An arginine on one of the target's helices, able both to pair with acids and to lend its long stem to packing, marks this site on a bacterial secondary thiamine-phosphate synthase enzyme. Structures and outcomes here are all computed rather than measured, with each edit's effect deduced from how a predictive model rates the interface.

The target: MQTWSKTLTVATPGRGTTDISARVQAVVERSGVQQGLCNVFIHHTSASLIVCENADPQVREDLERFMARLIPDGDPILGHVDEGPDDMPSHVRSVLTATTLTFPVSRGRVPLGTWQGIYLWEHRRAGHGRKVTVTVQGETRMAR

The starting minibinder: SRKWEIVKEAVRDMLEEGLYSEEQAKAAREALEKGPEAMKEFLEKYKKEGGLSEYADMLEFLR

Co-folded model of the target and the binder:
């Protein structure tokens, strides 16, 4: 049983989704773990993680439009305004989505379905440097 | 700048992750040494050659 961990920096240009699937798979591959678990954790309260269809970019555009309607920037119901009109909506979006995701590792990879991508969802309007820790734990060979 | 420091950190992480070919790794290290304009040229080239989708985001972030 081995544990390997790497913290990644993701530069986001603003509100939107960044495909981090290749970065996660690279960490799994370098870990040498053949069978086990992969945990992905985002170190922020205004950005989050999703697994989403990766074939049609309209899917993520629609998700963004839906969230913008659900919790608009500057919504007068929100009392936390000191960090700008998009800050509290970003926290709500993060609460409604994932701070962490756990995946199986099989044959040295996360066995994503053909249409699955792992995305970092930046909820703030301005660009940020976001930190994501990928932790891989399991067996480094198929001994059984 | 903060933007430049963030992009440098991301590219260093990608180097450690083993995402680059040997040729690309050499070019990435040179861009890190030369500064943000050299990095924009590296990211633009690698984006055009079918690199990570993240490179377009990094270019936009640096602007």
């Amino acid at each position: 049983m081995q544990t390997w961990s790497k913290t990644l920096t993701v530069a986001t240009p603003g509100r939107g989704t960044t495909d981090i699937s290749a970065r996660v798979q690279a960490v799994v591959e370098r870990s040498g773990v053949q069978q086990g678990l992969c945990n992905v954790f985002i170190h922020h309260t205004s950005a989050s993680l999703i697994v989403c269809e990766n074939a049609d970019p309209q899917v993520r555009e629609d998700l963004e439009r839906f969230m913008a309607r659900l919790i608009p920037d500057g919504d007068p119901i929100l009392g936390h305004v000191d960090e700008g009109p998009d800050d509290m909506p970003s926290h709500v979006r993060s609460v409604l989505t994932a701070t962490t995701l756990t995946f199986p590792v099989s044959r040295g990879r996360v066995p994503l379905g053909t249409w699955q991508g792992i995305y970092l969802w930046e909820h703030r309007r301005a660009g940020h440097g976001r930190k994501v820790t990928v932790t891989v734990q399991g067996e480094t060979r198929m001994a059984r | 700048s903060r933007k430049w420091e963030i992009v440098k950190e991301a590219v260093r992480d990608m180097l450690e992750e083993g995402l680059y070919s040997e040729e690309q790794a050499k070019a990435a290290r040179e861009a890190l040494e030369k500064g943000p304009e050299a990095m924009k040229e590296f990211l633009e080239k690698y984006k055009k050659e079918g690199g990570l989708s993240e490179y377009a985001d990094m270019l936009e972030f640096l602007r």

Binder helices 1 and 4 face the target's strands, its loop proline P13 and that arginine, R23. Edits are always to the binder, and each candidate is compared with the baseline, the best design so far.

What does E17N/L19I do, given that E17 packs on target L8 and pairs with R23, while loop residue L19 touches target A26? The predicted effect is neutral, and the baseline stays. N17 only grazes the target, but I19 reaches target A22 and R23 too, and binder D13 switches its salt bridge from target K6 to R23. Gains may offset losses.

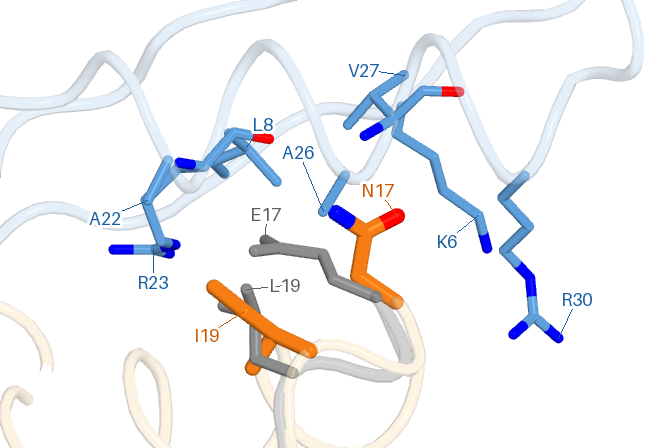
E17N/L19I near target K6, L8, R23 and A26, with old side chains gray, new ones orange and target residues blue. Dashes in these pictures mark polar contacts in a single prediction; the text goes by what most predictions agree on, which may be fewer bonds.

How does M14I/Y55D/D57M fare, where M14 lies against target R23, Y55 has no steady contact, and D57 touches target P13 and hydrogen-bonds to T18? It is predicted to strengthen binding and becomes the baseline. I14 still meets R23, D55 stays off the target, and M57 keeps P13 without the hydrogen bond. A nonpolar side chain may suit the proline ring, though no edit is isolated.

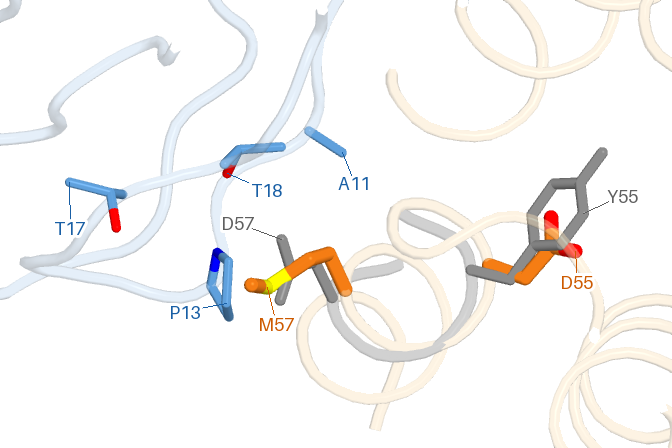
D57M and Y55D with target P13, T17 and T18.

What follows from E17D/E54L, when both glutamates form salt bridges to target R23 and E17 also pairs with target K6? The complex is predicted to be greatly destabilized. D17 keeps its K6 bridge, while L54 merely packs on R23. Losing both original bridges to the arginine may be costly, even though binder D13 picks one up.

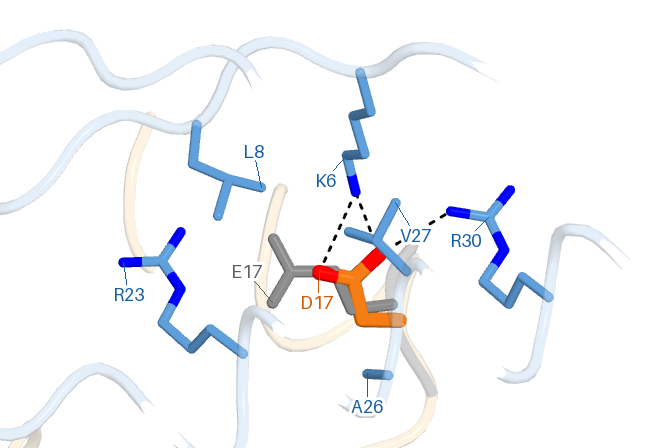
E17D with target K6, L8, R23 and A26.

And E17W alone, replacing the glutamate that lies against target K6, L8 and R23? The predicted effect is strongly negative. The binder cannot be placed reliably, so its contacts are unknown. Since asparagine was tolerated alongside L19I, the indole's bulk seems a likelier problem than lost charge alone.

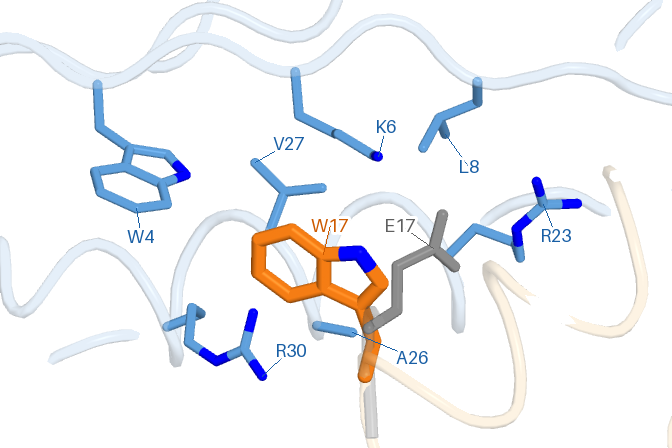
E17W with target K6, L8, R23 and V27.

What about E17D/F61R, which changes that glutamate and the phenylalanine resting on target A11, T12, P13, G127 and H128? Binding is predicted to weaken sharply, and no trustworthy arrangement emerges. Arginine may be a poor substitute for a nonpolar ring here, but the shorter acid could also contribute.

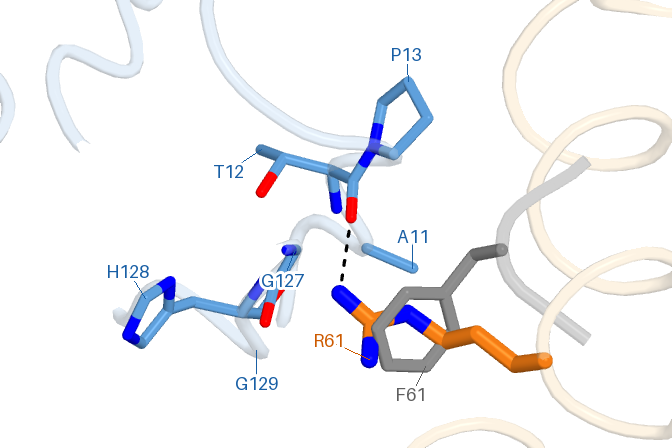
F61R with target A11, P13, G127 and H128.

How does K47A/E54D compare, with K47 off the interface and E54 touching target T18 and pairing with R23? It is predicted to stabilize the complex, and both edits carry forward. D54 keeps the salt bridge but leaves T18, and A47 has no steady contact. A shorter acid may pair with less loss of flexibility, or alanine may favor helix 3.

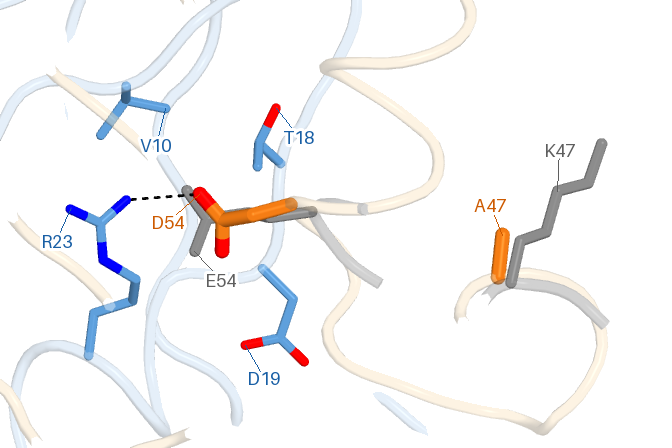
E54D and K47A with target T18, D19 and R23.

What happens with I14M/M57E, where I14 packs on target R23 and M57 now rests on target P13 and T18? The predicted effect is heavily negative. The packing partners persist and E57 even hydrogen-bonds to T18, so contacts alone do not explain it. Burying a charge beside the proline may cost more than that bond repays.

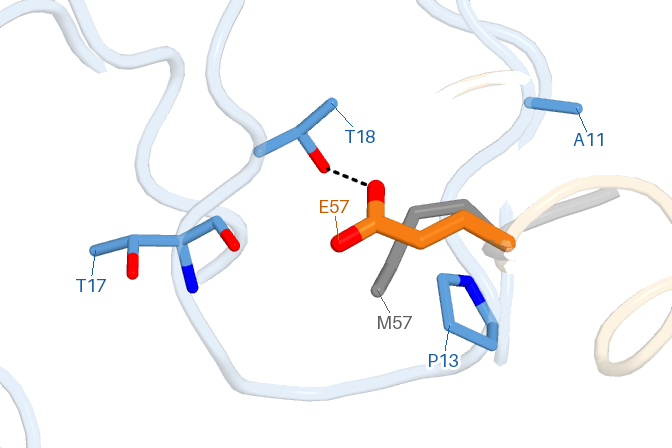
M57E with target P13, T17 and T18.

Where does I14V/L19K lead, given that both old residues touch target R23 and L19 also covers target A22 and A26? Predicted binding weakens greatly, with no dependable placement of the binder. Valine offers less packing surface, and lysine brings positive charge near the arginine; either could matter.

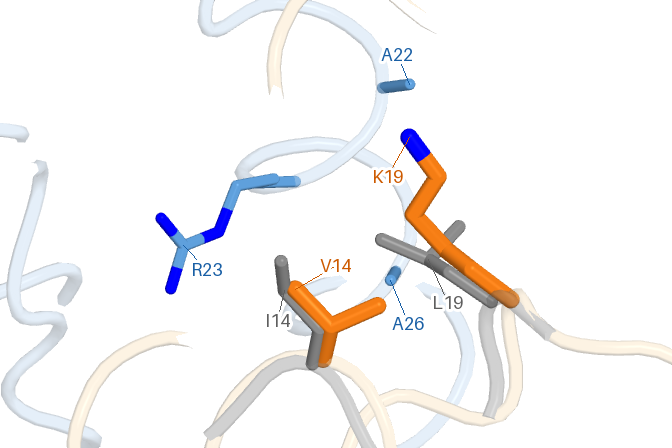
L19K and I14V with target A22, R23 and A26.

Does R2E, a charge reversal at a position without steady target contact, matter? The prediction is essentially unchanged, so the edit is not kept. E2 also stays clear of the target, which probably explains the indifference.

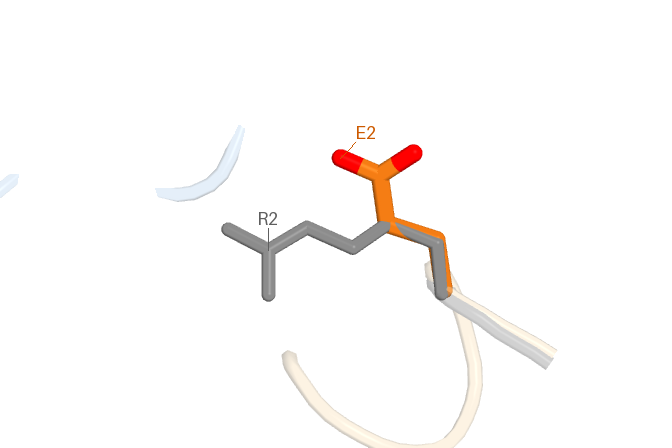
R2E, with no target residue close enough to draw.

What comes of I6V/D54I/F61V, when I6 touches target A11 and G129, D54 pairs with target R23, and F61 spans from target A11 to H128? The candidate is predicted to destabilize the complex severely. V6 keeps its partners, but I54 cannot form the salt bridge and V61 no longer reaches G127 or H128. Those losses plausibly add up.

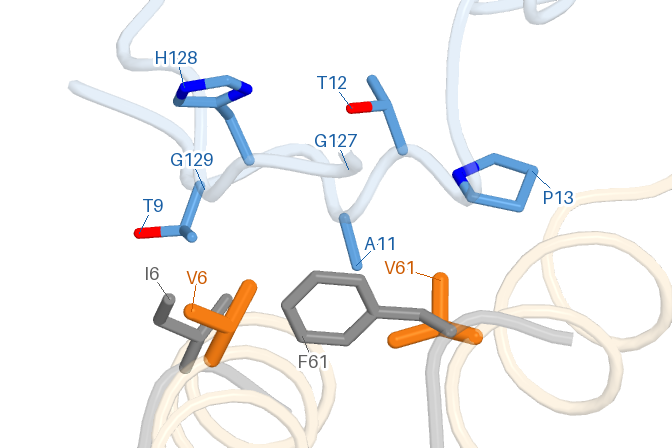
F61V and I6V with target A11, P13, H128 and G129.

What is the effect of Y46M, at a helix 3 residue with no steady target contact? It is predicted to be positive, and M46 joins the baseline. The methionine has no steady contact either, leaving the gain unexplained by the interface; the binder's own packing may be involved.

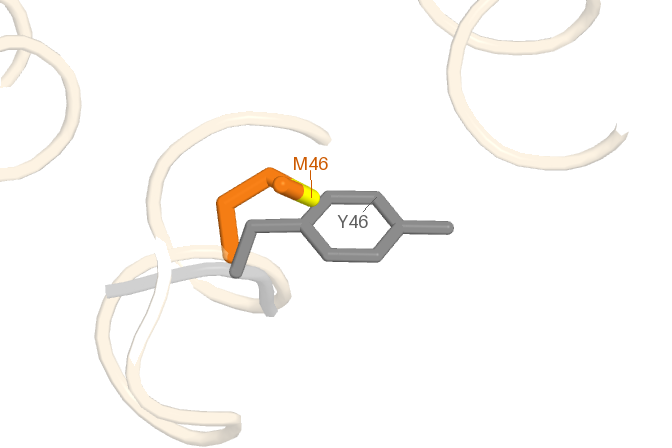
Y46M, with no target residue near enough to show.

How about V7Y/M57E/F61K, where V7 is off the interface and M57 and F61 both lie against target P13? The complex is predicted to be far less stable, and its arrangement is uncertain. Putting charges in place of nonpolar residues around the proline is a plausible cause, although Y7 could also disturb the fold.

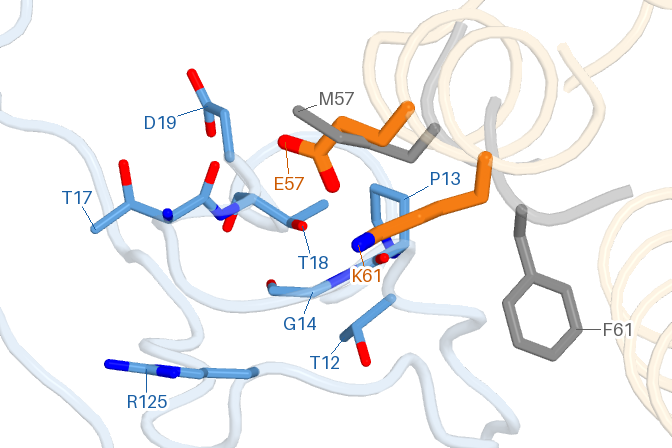
F61K and M57E laid onto the earlier design's pose, with target T12, P13 and T18.

What does A10G/E16K do, given that A10 packs on target T9, while E16 pairs with target K6 and hydrogen-bonds through its backbone to R30? It is predicted to weaken binding. G10 only brushes T9, and K16 keeps the backbone bond, but both it and binder D13 lack the K6 bridge. Charge repulsion and a glycine-loosened helix could each play a part.

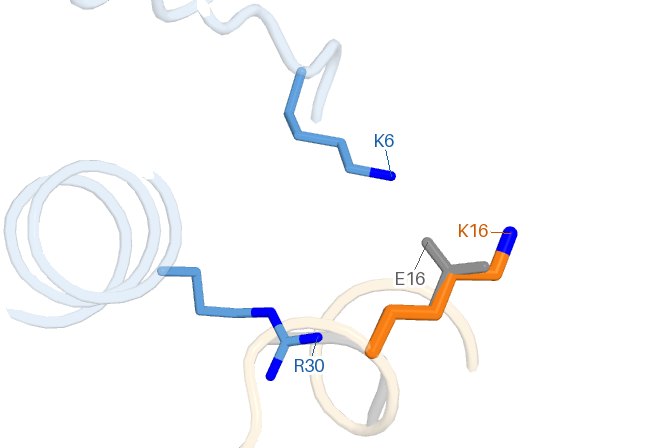
E16K with target K6 and R30.

How does I14T/L19P turn out, altering residues that both pack on target R23? A large weakening of binding is predicted. T14 hydrogen-bonds to R23, P19 retains only target A26, and binder D54 stops packing on the arginine. The polar contact apparently fails to replace that nonpolar cover, and proline may also constrain the loop.

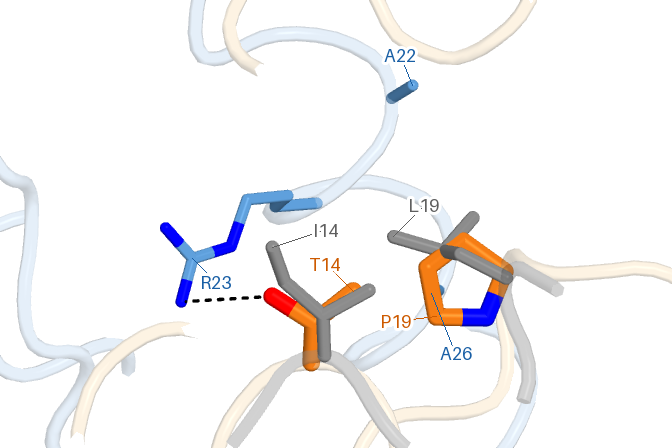
L19P and I14T with target A22, R23 and A26.

What of D13N/L19Y/D54W, where D13 pairs with target K6 and hydrogen-bonds to T9, L19 covers the target helix, and D54 pairs with R23? The predicted effect is severely negative, and no binding position can be trusted. Removing the acids while crowding R23 with aromatic rings could explain it, but their shares cannot be separated.

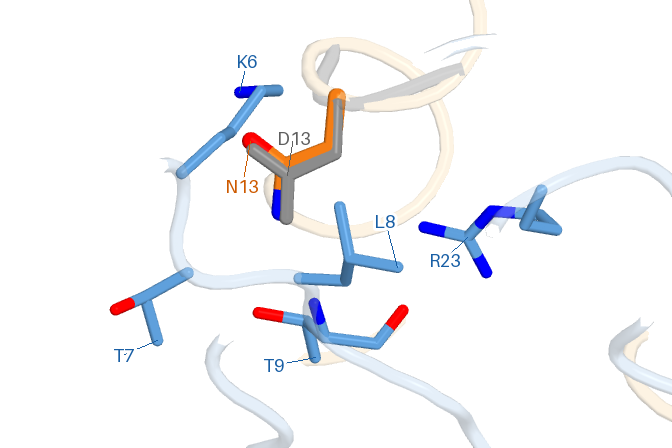
D13N laid onto the earlier design's pose, with target K6, T9 and R23.

What results from E17R/L19P/F61Y, with E17 and L19 both touching target R23 and F61 reaching target H128? The edits are predicted to destabilize the complex greatly. R17 hydrogen-bonds to the target's T7 backbone, but neither it nor P19 touches R23, and Y61 loses H128. Positive charge may fit badly between target K6 and R23, compounding the lost packing.

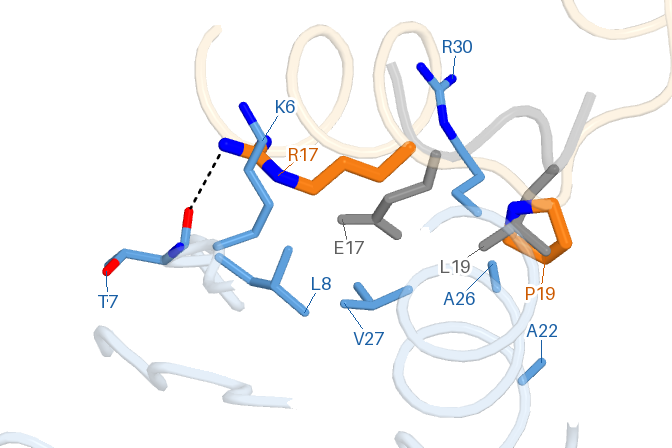
E17R and L19P with target K6, T7, L8 and A26.

How does L19K/E60F/F61T compare, where L19 covers target A22, R23 and A26, and E60 and F61 share target P13? Binding is predicted to be much weaker. K19 and F60 keep the old partners, while T61 barely skims target T12 and P13. A ring at position 60 seems unable to make up for the one lost at 61, though the lysine may also hurt.

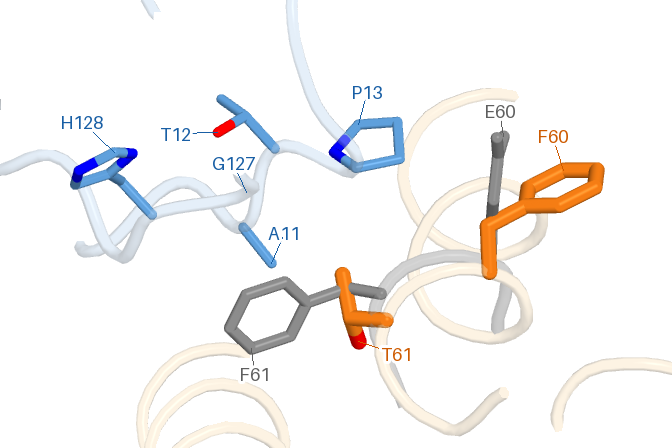
F61T and E60F with target A11, P13, G127 and H128.

The best design overall carries M14I/Y46M/K47A/E54D/Y55D/D57M. It is predicted to bind far more strongly than the start, with a confidently modelled interface.

Its sequence: SRKWEIVKEAVRDILEEGLYSEEQAKAAREALEKGPEAMKEFLEKMAKEGGLSDDAMMLEFLR

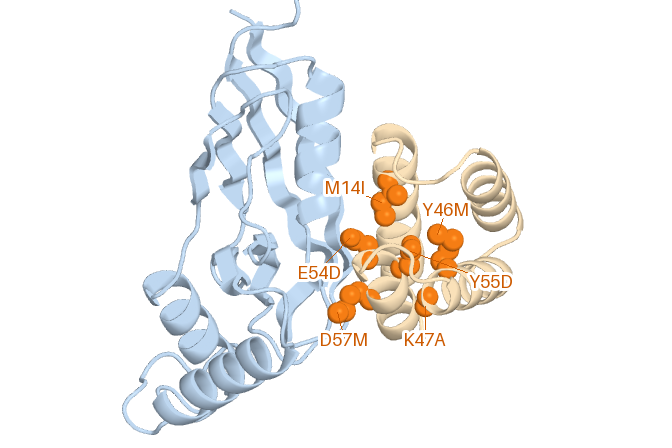
The final complex, with the target pale blue, the binder pale orange and side chains that differ from the start as orange spheres.

The predictions favor surrounding target R23 with acids at binder positions 17 and 54 and aliphatic side chains at 14 and 19, although N17 is tolerated together with I19. They favor keeping binder D13 and E16 against target K6, with D13 also bonding to the T9 strand, where binder I6, E9 and A10 pack. Around target P13, they favor methionine at 57 and phenylalanine at 61, whose ring extends to target H128. They disfavor tryptophan at 17 and, on evidence from combined edits only, positive charge at 16, 17 or 19, proline at 19, loss of the acid at 54, glutamate at 57, and small or charged residues at 61.